Q: What surface of the target does the binder cover?

A: A mostly helical patch of an acyl carrier protein from Magnetococcaceae, where hydrophobic side chains lie among acidic ones. The binder is an antibody Fv. All structures and outcomes here come from computation and are untested by experiment.

Q: Here are the sequences, numbered sequentially along each chain.

Target: MSATDAAFTAIRETLSEIIANRGETPPEITLETSVRETVVLDSFEWAEFAIAIELKLGADPFDRMRERNADIHRVADIVALFDPA

Starting Fv: VH: DVQLQESGPSLVKPSQTLSLTCSVTGDSISSDDWSWIRKFPGNRLEYMGYVRLNGGTVYNPSLKSRISITRDTSKNQYYLDLNSVTTEDTATYYCANALLYYWGQGTLVTVSA VL: DIVLTQSPATLSVTPGNSVSLSCRASQSVEFHLHWYQQKSHESPRLLIKFASFRNSGIPSRFSGSGSGTDFTLSINSVETEDFGMYFCQQLDRKSSTFGGGTKLEIK

This is the structural model for those sequences.
Amino acid sequence: MSATDAAFTAIRETLSEIIANRGETPPEITLETSVRETVVLDSFEWAEFAIAIELKLGADPFDRMRERNADIHRVADIVALFDPA
Amino acid sequence: DVQLQESGPSLVKPSQTLSLTCSVTGDSISSDDWSWIRKFPGNRLEYMGYVRLNGGTVYNPSLKSRISITRDTSKNQYYLDLNSVTTEDTATYYCANALLYYWGQGTLVTVSA
Amino acid sequence: DIVLTQSPATLSVTPGNSVSLSCRASQSVEFHLHWYQQKSHESPRLLIKFASFRNSGIPSRFSGSGSGTDFTLSINSVETEDFGMYFCQQLDRKSSTFGGGTKLEIK
Repeated sequence: MSATDAAFTAIRETLSEIIANRGETPPEITLETSVRETVVLDSFEWAEFAIAIELKLGADPFDRMRERNADIHRVADIVALFDPA
Repeated sequence: DVQLQESGPSLVKPSQTLSLTCSVTGDSISSDDWSWIRKFPGNRLEYMGYVRLNGGTVYNPSLKSRISITRDTSKNQYYLDLNSVTTEDTATYYCANALLYYWGQGTLVTVSA
Repeated sequence: DIVLTQSPATLSVTPGNSVSLSCRASQSVEFHLHWYQQKSHESPRLLIKFASFRNSGIPSRFSGSGSGTDFTLSINSVETEDFGMYFCQQLDRKSSTFGGGTKLEIK
């Protein structure tokens, strides 16, 4: 499994778990899924997401977003934070 | 960088409403949830409540209906109103985001006759 | 309401020695437990989030452990700039409670 495939799997599973913890049915999540319109997390949920991703992938996505000055709109943008530099 | 600055009166008389403003720079307040915290003499901290992205609020039950947190996204400010204050409301008041990653400097408000 | 009990209330330590600060919750908070430092005349500073994750810029001598109801903040080789107040905090979308604090002071 490539590093990109592993990152996508971790991100998809984590988003699905957070949505399920609300008591909702998680939607199908793809690289094109919007995190501003389709899967919208509140600030507490984003913090939980960040910790879960750090456990799974070894880095805090918000630290990487800041380091790379990244603009996040879709799941693919989050996955890209874990691409080799 | 996100910066928060409290402003308002330093002295309020008992039974009046304590009103504070938090001015936020470096980011839009419409992109986060925002809180007020206070520190009493003797170093006790209290999370007073927060306003959500959607305008909803969550308040500390101990403050019941005395507290109101509101915002004005056009001014990039949010506000604390605490009604019917007593001397026990004397504290340093801080604004912060709801997760407490960013804090203002704090402003001391004394409630005294 | 969730009550957080910090112990000891005051901890006197010679710089260079290591200390552990305790925070106990009256009911499980899972890993939603955070640690703050507040030095005189400063705003609180987030040290450890979610029980064990150091916030950005926090020296590695600070570490957190625990889950559920029992939590520990450890400071290895205390430095003179570490003296001040330390607070634990439970925080979720519905509520937040702070512990009463531990004062770390020079022996």

The first variant changes VH Tyr101 to Phe and VL His32 to Asn. The tyrosine grazes target Ala47, and the histidine rests against target Glu48. Is the pair expected to enhance or reduce affinity?

A: To reduce it sharply. No reliable binding arrangement emerges. The shorter Asn may fall short of Glu48, but either mutation could be responsible.

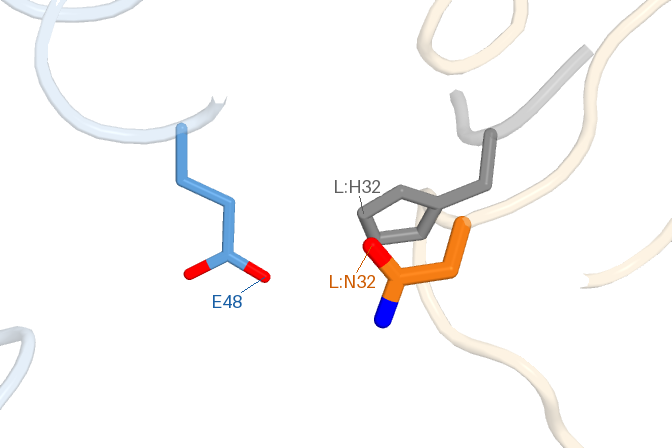
VL His32 to Asn beside target Glu48, with the old side chain gray, the new one orange and target residues blue. Dashes in these pictures mark polar contacts in a single prediction; only those that persist from model to model count as bonds in the text.

Q: VL Phe53, in CDR-L2, lies across target Ile51, Glu54 and Leu55. Does Phe53 to Val make a poorer predicted binder than the parent sequence?

A: Yes, a poorer one. Valine reaches only Ile51, suggesting that it takes the ring's breadth to cover this stretch of helix.

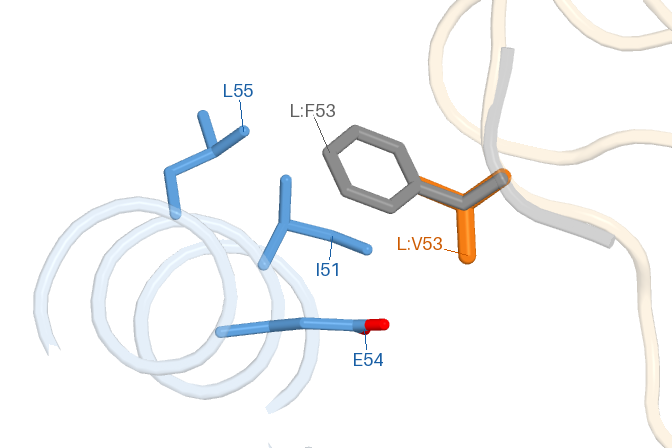
VL Phe53 to Val with target Ile51, Glu54 and Leu55.

Q: VH Leu99, in CDR-H3, touches target Ser43, Phe44 and Ala47, while VL Phe31 has no lasting contact. With Leu99 to Ile and Phe31 to Asn, does the modelled hold change?

A: Yes, it improves, and this becomes the parent sequence. Ile99 keeps Ser43 and Phe44 but leaves Ala47, and VH Asp33 gains a hydrogen bond to the Ser43 backbone. Asn31 makes no steady contact. The fit around Ser43 may be better, though neither mutation can be credited alone.

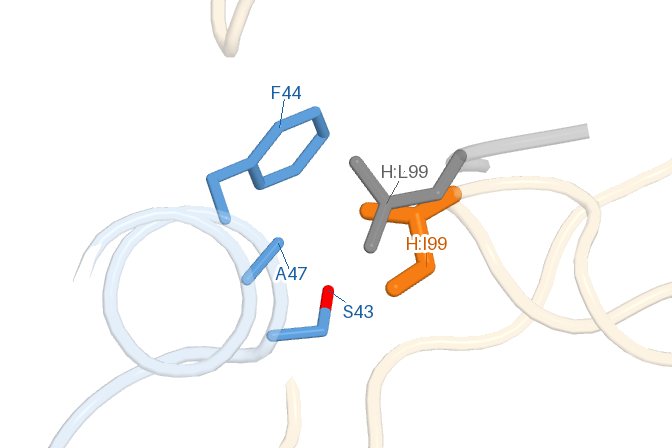
VH Leu99 to Ile with target Ser43, Phe44 and Ala47.

Q: VH Ala98 sits against target Phe44. What is Ala98 to Val expected to do to affinity?

A: Reduce it. Valine still meets Phe44, and VH Ile99 now reaches Ala47, so lost contacts are not the explanation. The site may simply suit a small side chain.

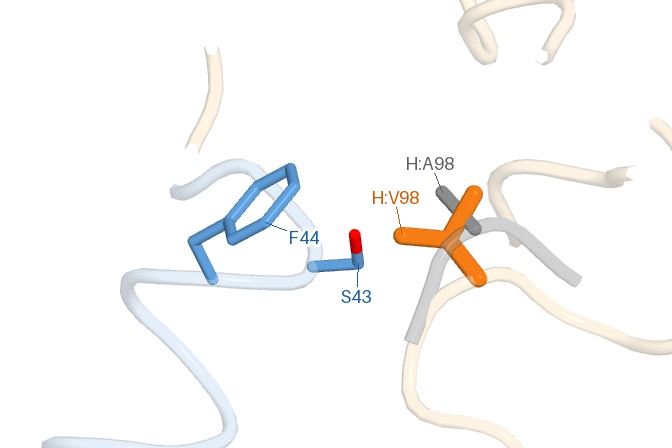
VH Ala98 to Val with target Ser43 and Phe44.

Q: VL Lys49, in the framework, forms a salt bridge with target Asp60. Is Lys49 to Glu, together with VL Phe53 to Leu over Ile51, Glu54 and Leu55, predicted to bind more poorly?

A: Yes, far more poorly, and the model finds no convincing placement. Glutamate would face a like charge while leucine covers less helix, so both may contribute.

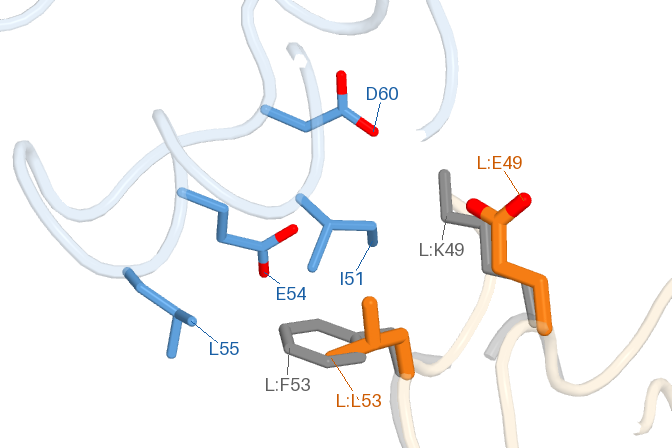
VL Lys49 to Glu and Phe53 to Leu, laid onto the parent's pose, with target Ile51, Glu54, Leu55 and Asp60.

Q: In CDR-L3, VL Leu91 and Arg93 both touch target Phe44, and Arg93 forms salt bridges with Asp42 and Glu45. Do Leu91 to Arg and Arg93 to Tyr alter the predicted grip?

A: Yes, it loosens. Arg91 still touches Phe44, but Tyr93 only brushes Asp42. The salt bridges are gone, and a positive charge at 91 apparently cannot stand in for them.

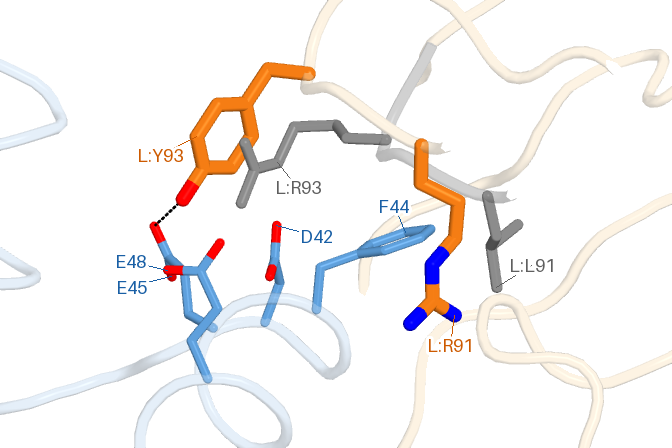
VL Leu91 to Arg and Arg93 to Tyr with target Asp42, Phe44, Glu45 and Glu48.

Q: In CDR-H2, VH Tyr50 leans on target Phe44 and VH Leu53 on Asp42. Are Tyr50 to Asp and Leu53 to Val expected to raise or lower affinity?

A: Neither, and the parent stays. Asp50 hardly reaches Phe44 and Val53 has no steady contact, but VH Arg52 now meets Phe44, perhaps compensating. VL Arg93 settles against Glu45 and nears the like charge of target Arg22, while VL Lys49 loses its bridge to Asp60.

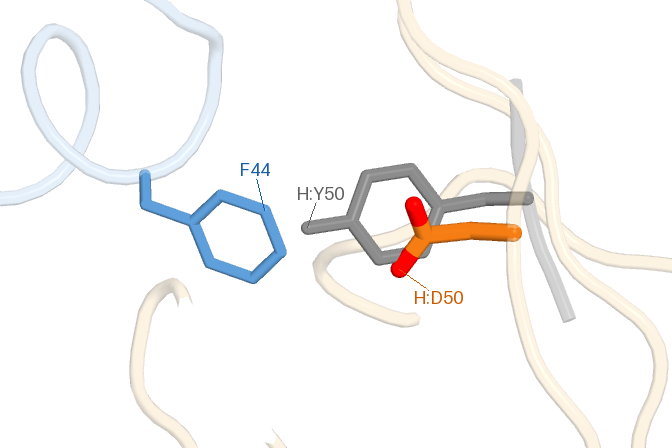
VH Tyr50 to Asp with target Phe44.

Q: VL Phe50 covers target Ala47, Glu48 and Ile51. Is Phe50 to Trp a poorer binder in the predictions?

A: Yes. Tryptophan touches the same residues, so the contacts leave the drop unexplained. The larger ring may fit less comfortably.

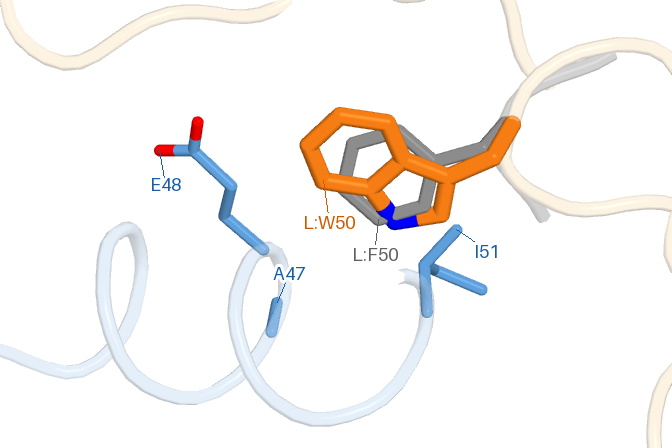
VL Phe50 to Trp with target Ala47, Glu48 and Ile51.

Q: VH Asp33, in CDR-H1, hydrogen-bonds to target Ser43, including its backbone, and lies near the like-charged Asp42. With Asp33 to Glu, does the modelled Fv hold on differently?

A: Yes, it holds on better, and this is the new parent sequence. Glutamate keeps the hydrogen bonds and also packs against Ser43, though Asp42 remains close. Its extra methylene probably allows a snugger fit.

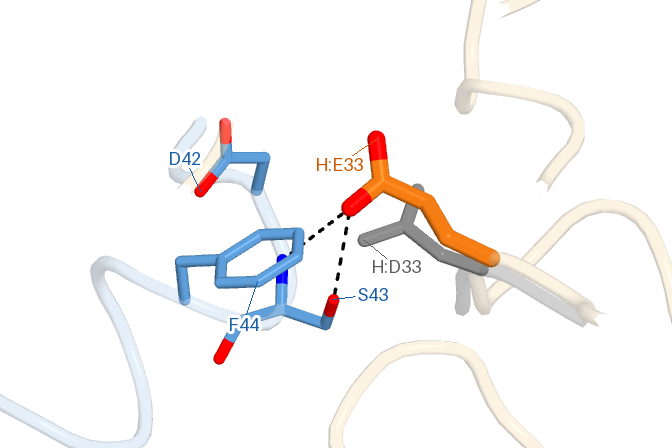
VH Asp33 to Glu with target Asp42, Ser43 and Phe44.

Q: VH Asp32 skims target Ser43, and VL Phe53 spans Ile51, Glu54 and Leu55. What is the expected effect on affinity of Asp32 to Tyr with Phe53 to Asp?

A: A large reduction. Tyr32 likewise only skims Ser43, and VL Arg93 picks up packing on Glu45. Asp53 packs only against Ile51 and brings negative charge near target Glu54 and Asp60, making it the likelier cause.

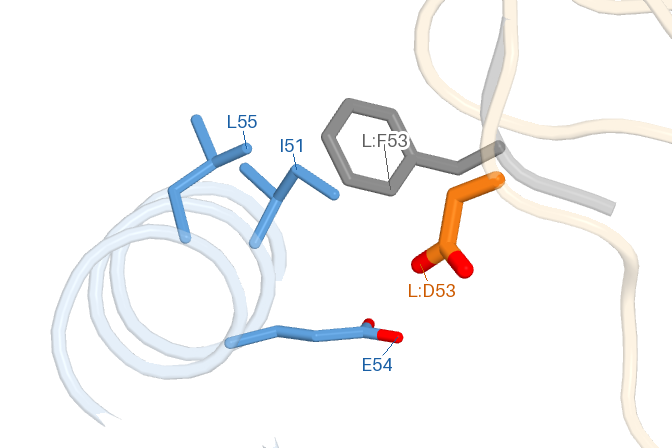
VL Phe53 to Asp with target Ile51, Glu54 and Leu55.

Q: Back at VH Ala98, against target Phe44, is Ala98 to Glu predicted to bind less well than the parent?

A: Yes, much less well. Glutamate hydrogen-bonds to Ser43, but both it and VH Ile99 lose their packing on Phe44. As with valine, extra bulk seems unwelcome, and a charge beside the ring probably adds to the cost.

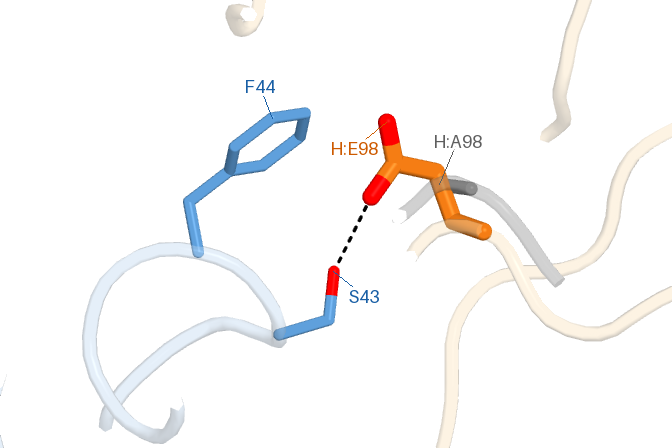
VH Ala98 to Glu with target Ser43 and Phe44.

Q: Neither VH Ser31 nor VH Leu100 steadily touches the target. Do Ser31 to Asp and Leu100 to Ala change the predicted hold?

A: Yes, it strengthens, and both pass into the parent sequence. Neither new residue makes a steady contact, so the gain has no direct explanation. An effect on loop shape is possible.

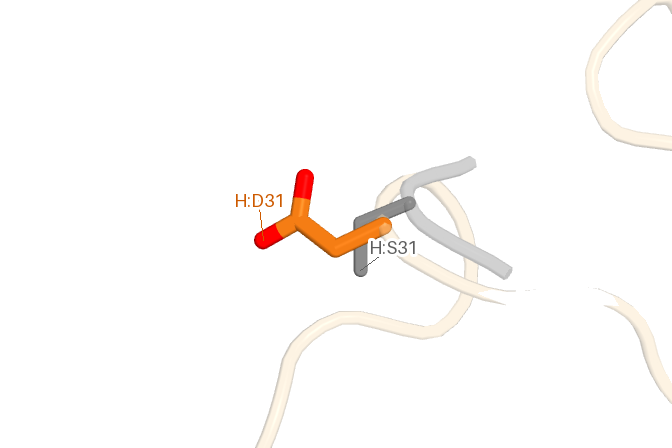
VH Ser31 to Asp, with no target residue near enough to draw.

Q: VH Glu33 hydrogen-bonds to target Ser43, and VL Phe50 lies over Ala47, Glu48 and Ile51. Are Glu33 to Tyr and Phe50 to Val expected to help or hurt affinity?

A: To hurt it badly, leaving no dependable model of the complex. The pair removes a carboxylate suited to Ser43 and a ring that covers the helix, and their effects cannot be separated.

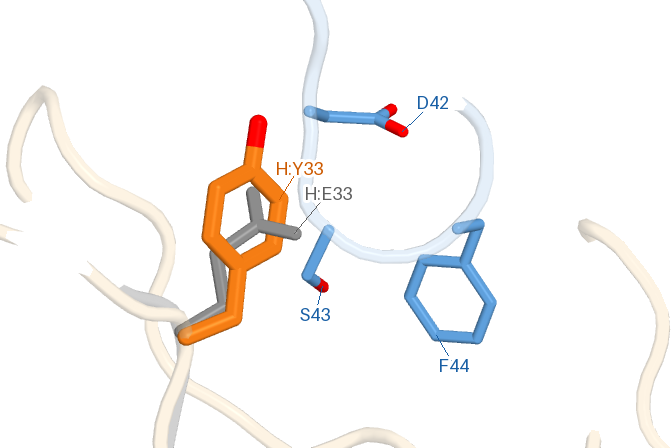
VH Glu33 to Tyr, laid onto the parent's pose, with target Asp42, Ser43 and Phe44.

Q: VL Phe53 covers target Ile51, Glu54 and Leu55, and VL Arg93 pairs with Asp42 and Glu45 while touching Phe44. Do Phe53 to Leu and Arg93 to Gln give a poorer predicted binder?

A: Yes. Leu53 keeps only Ile51, neutral Gln93 keeps only Phe44, and VH Leu53 slips off Asp42. Reduced coverage and lost charge pairing probably both matter.

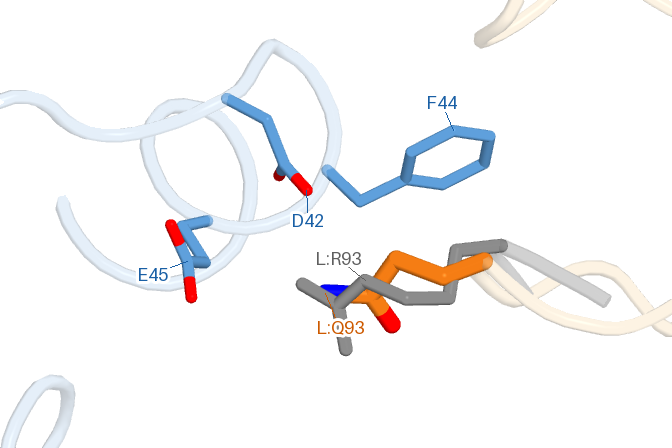
VL Arg93 to Gln with target Asp42, Phe44 and Glu45.

Q: Suppose VL Phe50, over target Ala47, Glu48 and Ile51, becomes Arg, and VL Arg93, bridging Asp42 and Glu45, becomes His. Is the computed grip any different?

A: It is far weaker, with no trustworthy binding arrangement. Arginine may suit the nonpolar Ala47 and Ile51 poorly despite the acids nearby, and histidine is shorter than Arg93 and mostly uncharged.

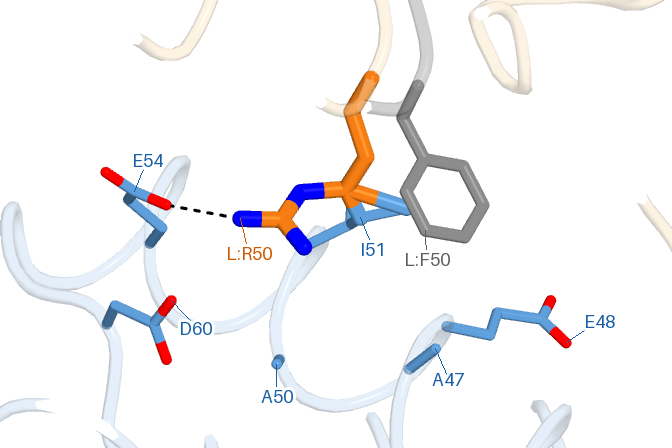
VL Phe50 to Arg with target Ala47, Glu48, Ala50, Ile51, Glu54 and Asp60.

Q: VH Leu53 rests on target Asp42. Is Leu53 to Phe expected to enhance or reduce affinity?

A: Neither, so leucine stays. The ring keeps Asp42 and adds Val40, but this edge of the site seems to care little about size.

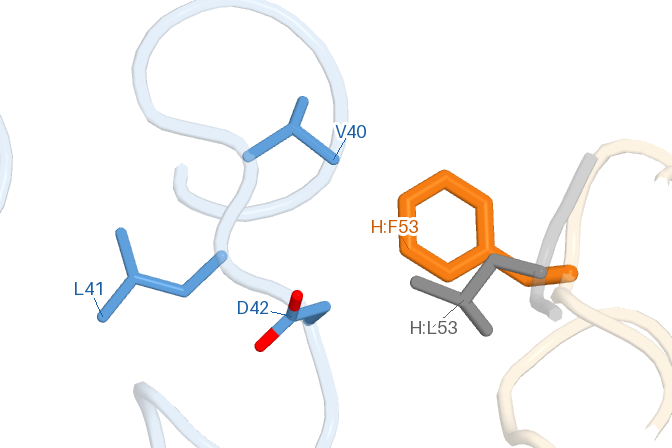
VH Leu53 to Phe with target Val40, Leu41 and Asp42.

Q: Which design comes out best overall?

A: The one with VH Ser31 to Asp, Asp33 to Glu, Leu99 to Ile and Leu100 to Ala, plus VL Phe31 to Asn. It is predicted to bind far better than the starting Fv, with a confidently modelled interface.

Final Fv: VH: DVQLQESGPSLVKPSQTLSLTCSVTGDSISDDEWSWIRKFPGNRLEYMGYVRLNGGTVYNPSLKSRISITRDTSKNQYYLDLNSVTTEDTATYYCANAIAYYWGQGTLVTVSA VL: DIVLTQSPATLSVTPGNSVSLSCRASQSVENHLHWYQQKSHESPRLLIKFASFRNSGIPSRFSGSGSGTDFTLSINSVETEDFGMYFCQQLDRKSSTFGGGTKLEIK

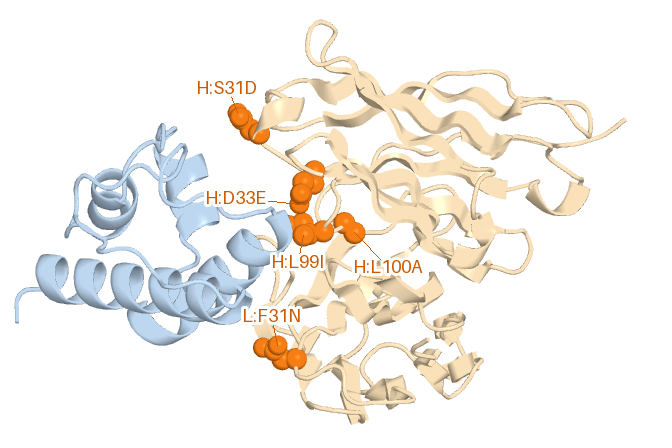
The final complex, with the target pale blue, the binder pale orange and side chains that differ from the start as orange spheres.

Q: What does this target want from a binder?

A: The predictions favor nonpolar packing around target Phe44, from a small VH Ala98 alongside VH Ile99 and VL Leu91. They favor phenylalanines at VL 50 and 53 along the helix from Ala47 to Leu55, glutamate at VH 33 for Ser43, and arginine at VL 93 for Asp42 and Glu45, although Arg93 is only ever replaced alongside another mutation.

The best model also pairs VL His32 with Glu48, VL Lys49 with Asp60 and VH Tyr102 with Arg66, but their individual worth is untested. VH 50 and 53 appear more forgiving.

The predictions argue against bulk or charge at VH 98, tryptophan at VL 50, smaller side chains at VL 53, and acids facing target Glu54 and Asp60.